Engineer: How does a binder grip a largely helical surface where hydrophobic side chains lie among charged ones? The target is a bacterial RidA family protein, and the binder is a nanobody.

Target sequence: MNPSLTPIVLSNTSKKSTFSPAVRVGDLLFISGMTAVNDEHQIVGEDIVEQARFIYQKMDKVLRAAGLGFDSVIETHEYVTTLKDYDKTAEVRREVFNNGPYPAATGVQVAGLVRPGALIEISAIAYAGAEKGLAIAG

Starting binder: EVQLVESGGGVVQPGRSLRLSCAASGFDFFIYIMHWVRQAPGKGLEWIGNIRLFGRTDYNPSLKSLVTISRDDSTNTLYLQMNSLRAEDTAIYYCARYSSVSEILDYWGKGTLVTVSS

Computed backbone of the complex, before any changes:
């Protein structure tokens, strides 16, 4: 019950980082783009589908730290370096979003991603009202 | 090298329960969908079920009330709990890894034999 519109920085971010894992403004949670990198700075997943799975596992931790789940996610943005097997990441979305309803989505191919070896990066927006507010969104 | 090793099979009396294990190595187990499949003597392969991200499972409708699939990502182990075993559950039980890009079960264990006999 924090009515503040002030950003909330989620825990465990390195002091060296110049961005937060997510920022909470009221009922909105803005989730930073993630690649399939682990804590040892290694890419997990040999293909785009496996990398997407790991990204969503990392996103789950951020959502849970904010007291939310994937049914609160209202939009995703996917940035890919290859279209090879990108269509097959839809199966990951069916797993993650429990066969729907699905968030709004953008997917685009880009010239490159900052993290070497990354094939896909995903950011998202969640809305706390979505969990409670089937009457709000319809 | 990807390896899947099933264990826990053996001879068991009808009506009893049995838990099978599948030890995984050589890949990042926790990001993969894993399946159990069985083959009764003289029969084709029968899909039992899978376990996906966040512990979600799907089961063969004919077996749903008899089986439970679980996983422990900290030990890279997949489990199959079978209850109320019947003679028709006699089979070789396999664990397998799903490849989303190939859309097949790309790595299989050698299987563990379960014999349900009085």
């Amino acid at each position: 019950m924090n009515p503040s519109l002030t950003p909330i920085v989620l825990s465990n971010t390195s002091k060296k980082s110049t961005f937060s894992p997510a920022v909470r403004v009221g009922d909105l949670l803005f989730i930073s783009g993630m690649t399939a990198v682990n804590d040892e700075h290694q890419i997990v997943g040999e293909d785009i589908v496996e990398q997407a799975r790991f990204i969503y596992q990392k996103m789950d931790k951020v959502l849970r730290a904010a007291g939310l789940g994937f049914d609160s996610v209202i939009e995703t943005h996917e940035y890919v370096t290859t279209l090879k097997d990108y269509d097959k990441t839809a199966e990951v979305r069916r797993e993650v979003f429990n066969n729907g309803p699905y968030p709004a989505a953008t997917g685009v191919q880009v010239a490159g991603l900052v993290r070497p070896g990354a094939l896909i990066e995903i950011s998202a927006i969640a809305y706390a009202g979505a969990e409670k507010g089937l009457a709000i969104a319809g | 090298e990807v390896q899947l090793v099933e264990s826990g099979g053996g001879v068991v009396q009808p009506g009893r329960s049995l838990r099978l294990s599948c030890a995984a190595s050589g890949f990042d187990f926790f990001i993969y969908i894993m399946h159990w499949v069985r083959q009764a003597p003289g029969k084709g392969l029968e899909w039992i079920g899978n376990i996906r991200l966040f512990g979600r499972t799907d089961y063969n409708p004919s077996l749903k009330s008899l089986v439970t699939i679980s996983r422990d990502d900290s030990t890279n182990t997949l489990y199959l709990q079978m209850n109320s075993l019947r003679a028709e559950d006699t089979a070789i039980y396999y664990c397998a890894r799903y490849s989303s890009v190939s859309e097949i079960l790309d790595y299989w264990g050698k299987g563990t034999l379960v014999t349900v006999s009085s």

Analyst: It has to cover the nonpolar patches while leaving polar groups with partners or water. All structures and binding effects here are computed, with none measured. Numbering runs sequentially along each chain, not by an antibody scheme.

Engineer: In the binder's CDR3, Val101 touches target Asp47, Val49 and Asp85, and its backbone hydrogen-bonds to Lys88. Does Val101Tyr weaken the predicted interaction?

Analyst: Yes, it weakens it greatly in the model. The variant has no reliable placement, so I can only infer that the ring is too bulky. The starting design remains the incumbent, the one each step builds on.

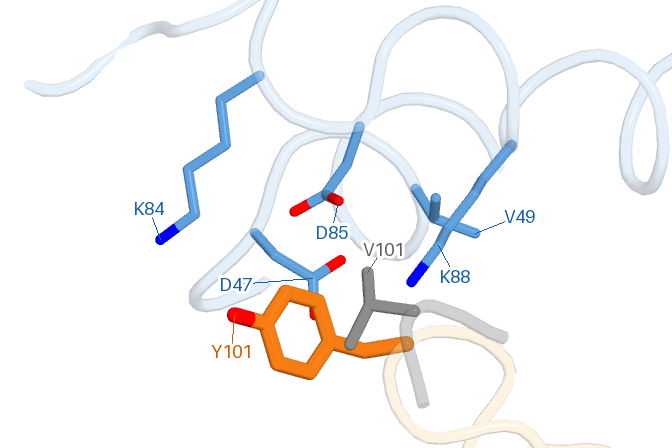
Val101Tyr, with the old side chain gray, the new one orange, and target residues including Asp47, Val49, Asp85 and Lys88 blue. Dashes in these pictures mark polar contacts in a single prediction; the text follows the consensus of the predictions, so the two can differ.

Engineer: Next door, binder Ser100 rests against target Val49 and hydrogen-bonds to Arg53. Is Ser100Tyr worth making?

Analyst: Probably not; binding is predicted to fall. The new contacts are uncertain, but tyrosine probably cannot put its hydroxyl where serine does.

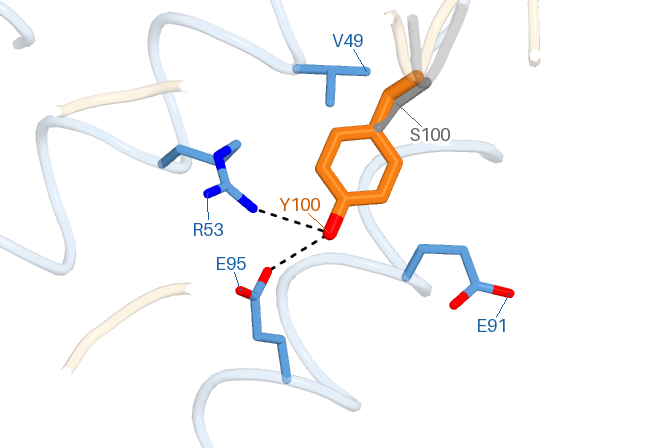
Ser100Tyr with target Val49, Arg53, Glu91 and Glu95.

Engineer: The binder's Phe54, in CDR2, lies against target Gln57, Asp60, Phe70 and Val96. Does Phe54Thr leave predicted affinity intact?

Analyst: No, predicted affinity drops sharply. No dependable pose emerges, though a small polar side chain seems unlikely to cover what the ring covers.

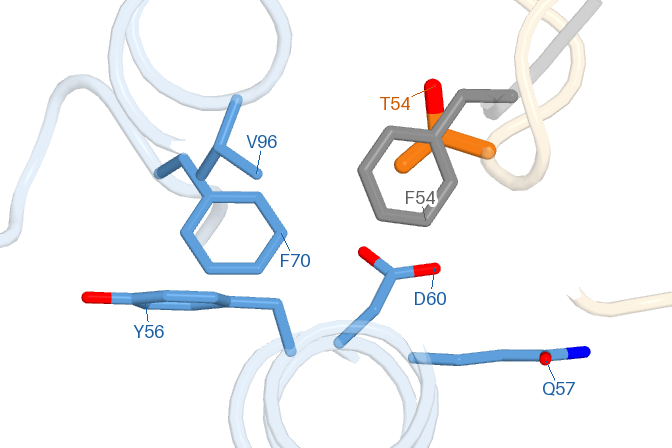
Binder Phe54Thr with target Gln57, Asp60, Phe70 and Val96.

Engineer: Binder Ile31, in CDR1, contacts the target's Val44, Glu50 and Phe54. Does Ile31Glu make a better or a worse binder?

Analyst: A far worse one, by prediction, with no trustworthy geometry. A carboxylate would plausibly be costly to bury against nonpolar groups and be repelled by target Glu50.

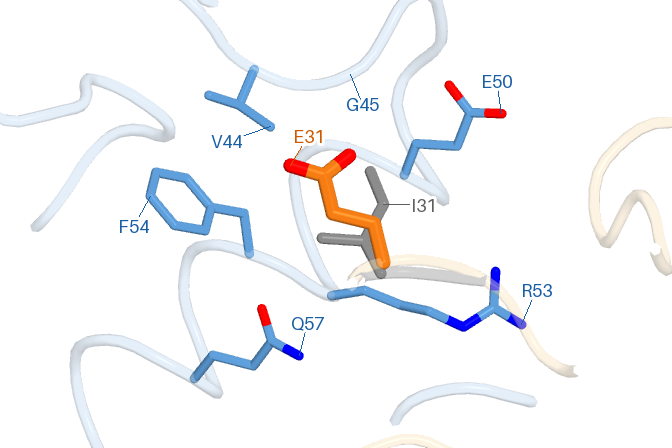
Ile31Glu, laid onto the incumbent's pose, with target Val44, Glu50 and Phe54.

Engineer: Also in CDR1, Asp28 leans on target Val44. Does the Asp28Leu variant lose affinity?

Analyst: Yes, a loss is predicted, and the pose is unresolved. Leucine might seem a natural partner for valine, so the old contact does not explain this result.

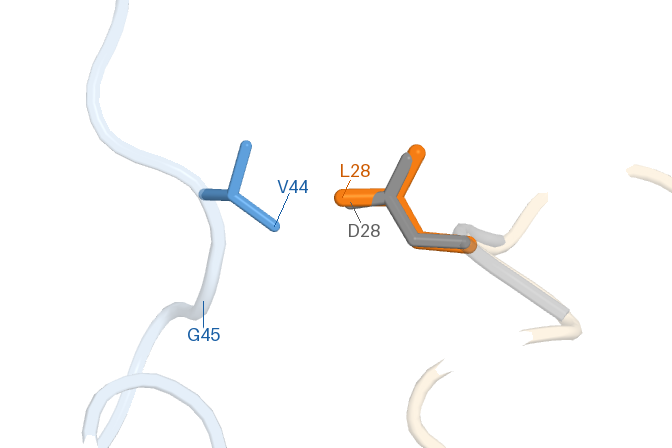
Asp28Leu with target Val44 and Gly45.

Engineer: Back to binder Ile31, against target Val44, Glu50 and Phe54. Should I expect Ile31Val to leave binding intact, or change it?

Analyst: Expect a change for the better; this becomes the incumbent. Valine keeps all three contacts and adds a backbone hydrogen bond to target Arg53. Binder Asp28 gains a hydrogen bond to the backbone of target Gly45, while binder Phe30 trades packing against target Gln57 for Val44. Removing one carbon while staying nonpolar may let the loop settle closer.

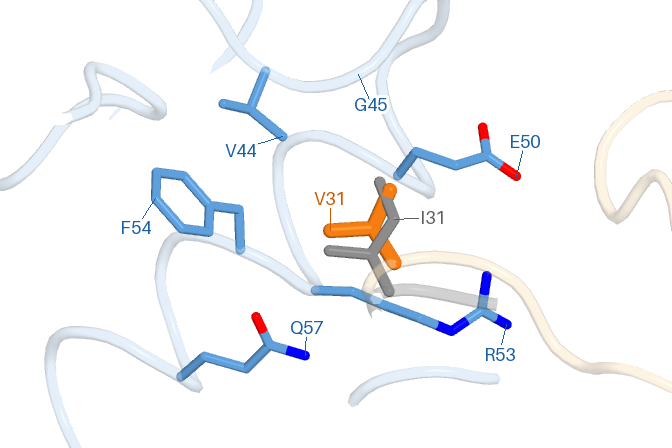
Ile31Val with target Val44, Gly45, Glu50, Arg53 and Phe54.

Engineer: With Val31 in place, binder Phe54 touches target Gln57, Asp60 and Phe70. Does Phe54Ala weaken the interaction?

Analyst: Yes, the computed interaction is much weaker. The variant cannot be placed with confidence. As with threonine, losing the ring's broad surface is the likely cause.

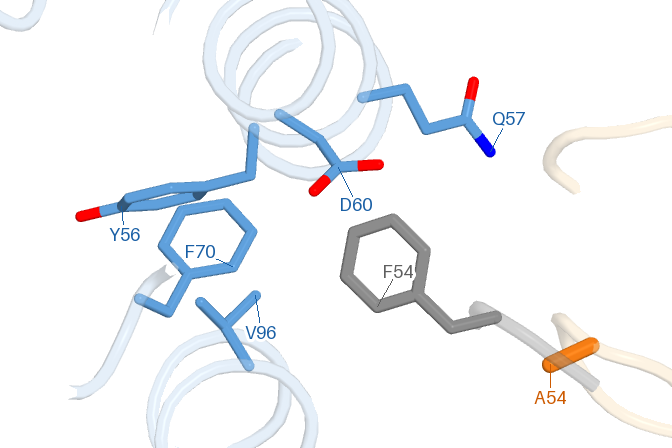
Binder Phe54Ala with target Gln57, Asp60, Phe70 and Val96.

Engineer: Binder Ser100 now hydrogen-bonds to both target Arg53 and Glu91, and still touches Val49. Is Ser100Arg worth a step?

Analyst: Probably not; binding is predicted to fall steeply, with no settled pose. I suspect arginine crowds the site and brings a positive charge too near target Arg53.

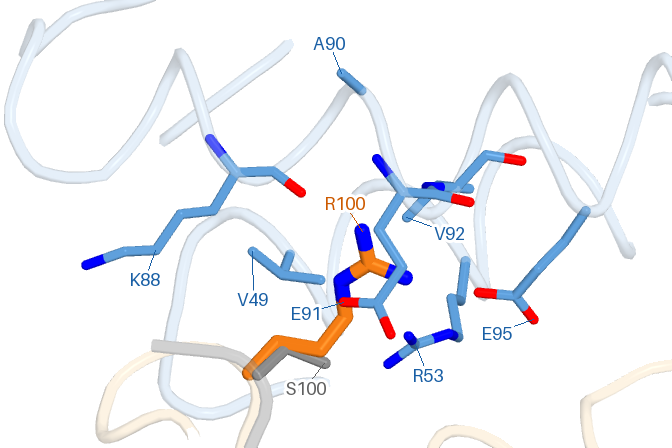
Ser100Arg, laid onto the incumbent's pose, with target Val49, Arg53, Lys88 and Glu91.

Engineer: In CDR2, binder Arg52 only grazes target Glu95. Does Arg52Lys leave affinity intact?

Analyst: No, predicted affinity actually increases, and Lys52 joins Val31 in the incumbent. Lysine sits against target Glu95, although binder Asp28 loses its bond to target Gly45. The slimmer cation may fit better beside the glutamate, but no salt bridge is evident.

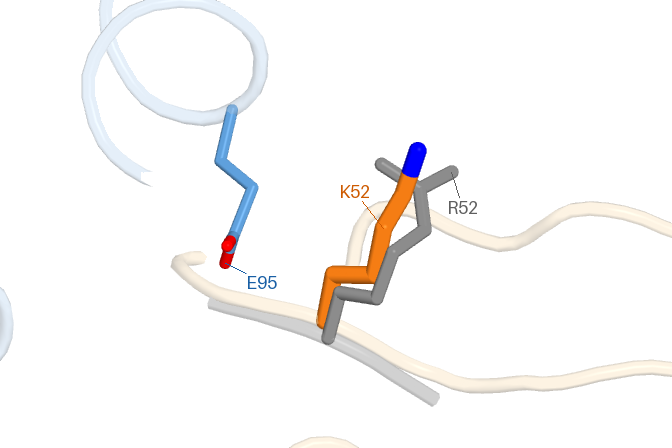
Arg52Lys with target Glu95.

Engineer: Binder Val101 now contacts target Asp47 and Asp85, with its backbone bonded to Lys88. Would you judge Val101Lys a better or a worse binder?

Analyst: A worse binder in the prediction. Lysine keeps only the Asp47 contact and forms no salt bridge. Binder Val31 also loses its bond to target Arg53, and binder Ile33 its contact with target Glu95. Taken with tyrosine, this suggests that compact shape matters more here than complementary charge.

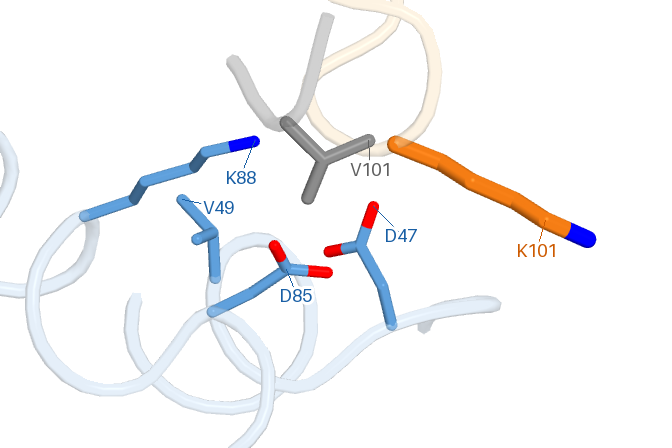
Val101Lys with target Asp47, Val49, Asp85 and Lys88.

Engineer: The incumbent's Phe54 covers target Gln57, Asp60, Phe70 and Val96. Does the Phe54Ile variant lose affinity?

Analyst: Yes, the modelled loss is large. Isoleucine reaches only Asp60. Binder Tyr32 gains a hydrogen bond to target Glu50, but binder Val31 loses its own to target Arg53. Hydrophobicity alone appears unable to replace the ring's reach and flat face.

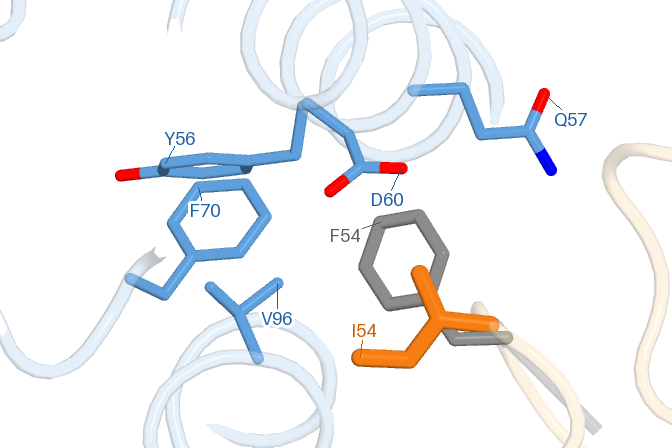
Binder Phe54Ile with target Gln57, Asp60, Phe70 and Val96.

Engineer: Binder Ser100 still bridges target Arg53 and Glu91 beside Val49. Should I expect Ser100Lys to preserve binding, or change it?

Analyst: Expect a large change for the worse. Lysine touches target Val49, Lys88 and Glu91, even forming a salt bridge with Glu91. Yet the bond to target Arg53 goes, and binder Ile33 parts from target Glu95. An ion pair apparently cannot make up for serine's close fit.

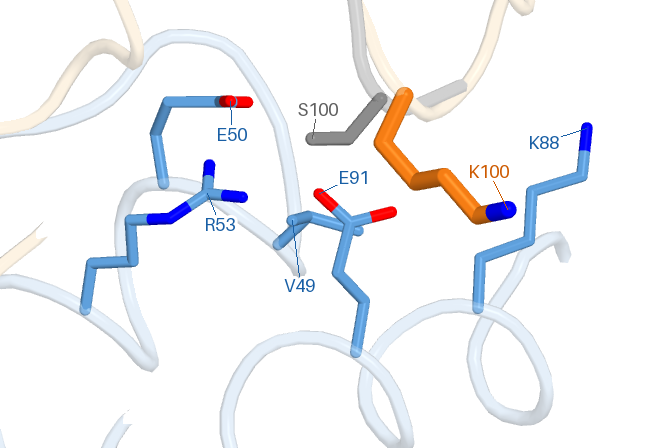
Ser100Lys with target Val49, Arg53, Lys88 and Glu91.

Engineer: Binder Glu103, in CDR3, just brushes target Lys88. Does Glu103Gln weaken the interaction?

Analyst: Yes, it is predicted to weaken. Glutamine makes no lasting target contact, and binder Ile33 again loses target Glu95. The negative charge may offer a loose attraction to Lys88 that an amide cannot.

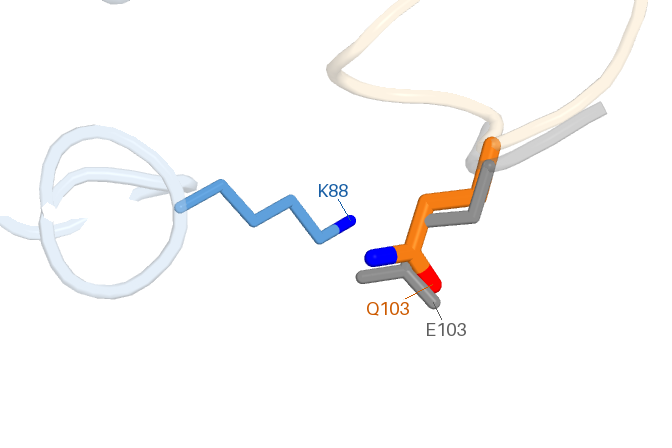
Glu103Gln with target Lys88.

Engineer: In CDR1, binder Phe30 lies on target Val44 and Phe54, and its backbone hydrogen-bonds to Gln57. Is Phe30Ser worth it?

Analyst: Probably, yes. A gain in binding is predicted, and the substitution is carried forward. Serine gives up the ring's contacts but keeps the backbone bond. Binder Asp28 regains its bond to target Gly45, and binder Val31 now presses against target Arg53. The smaller residue may let its neighbours seat better.

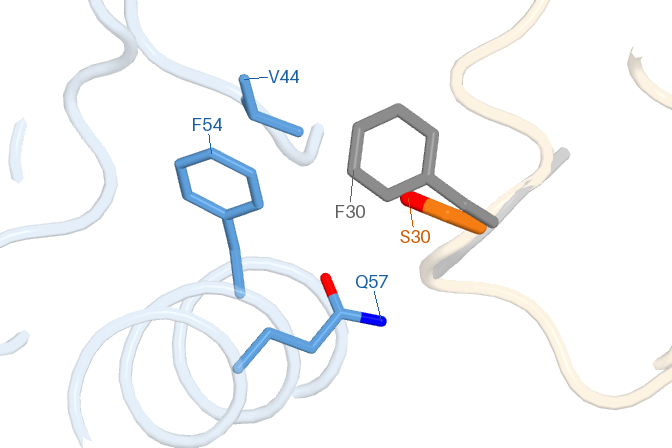
Phe30Ser with target Val44, Phe54 and Gln57.

Engineer: In this incumbent, Ser100 keeps its contact with target Val49 and its bonds to Arg53 and Glu91. Does Ser100Ile give a better or a worse binder?

Analyst: A worse one, as modelled. Isoleucine touches target Val49 and Glu91 but makes neither hydrogen bond. Binder Glu103 gains a salt bridge to target Lys88, and binder Val101 trades target Asp47 for Val49. Meanwhile binder Val31 loses target Val44, and binder Asp28 nears the like charge of target Glu50. All the replacements at position 100 suggest a need for a small hydrogen-bonding residue.

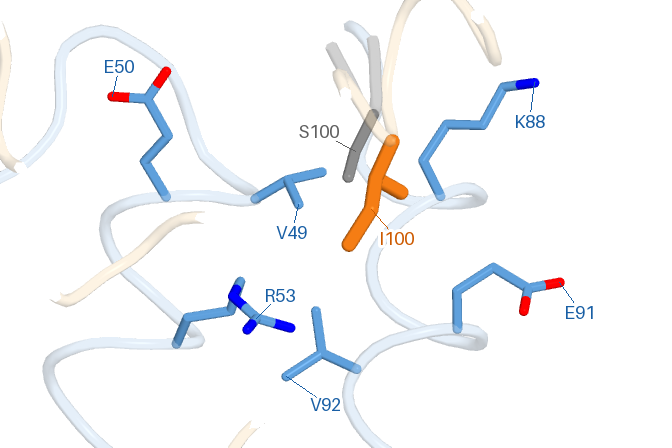
Ser100Ile with target Val49, Arg53 and Glu91.

Engineer: Which variant ranks highest overall?

Analyst: The one combining Phe30Ser, Ile31Val and Arg52Lys. Its predicted binding is far better than the starting design's, and its interface is modelled with confidence.

Its sequence: EVQLVESGGGVVQPGRSLRLSCAASGFDFSVYIMHWVRQAPGKGLEWIGNIKLFGRTDYNPSLKSLVTISRDDSTNTLYLQMNSLRAEDTAIYYCARYSSVSEILDYWGKGTLVTVSS

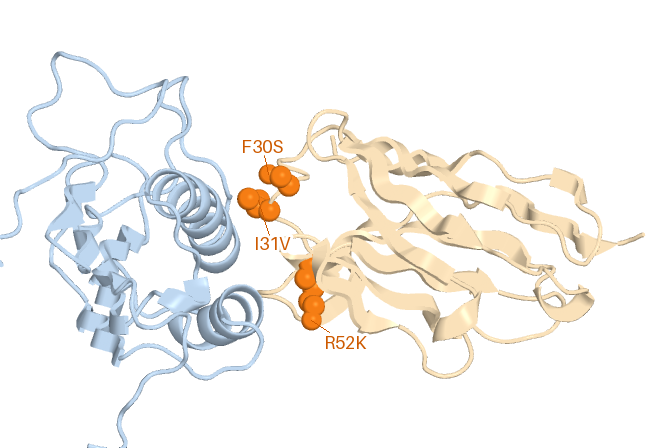
The whole final complex, with the target pale blue, the binder pale orange, and the side chains of binder Ser30, Val31 and Lys52 as orange spheres.

Engineer: So what does this target want from a binder?

Analyst: In CDR2, the predictions favor phenylalanine at binder position 54, spanning target Gln57, Asp60, Phe70 and Val96, and lysine over arginine at binder position 52, beside target Glu95. In CDR3 they favor a small Ser100 linking target Arg53 and Glu91, a compact Val101 and an acidic Glu103. In CDR1 they favor keeping Asp28, with a small Ser30 and a short, nonpolar Val31, whose backbones bond to target Gln57 and Arg53 respectively.

They argue against removing the binder's ring at 54, adding bulk at 100 or 101, or putting an acid at 31. Lysine at 100 or 101 is disfavored even with target acids nearby, so on this surface a side chain seems to need the right size before its charge can help.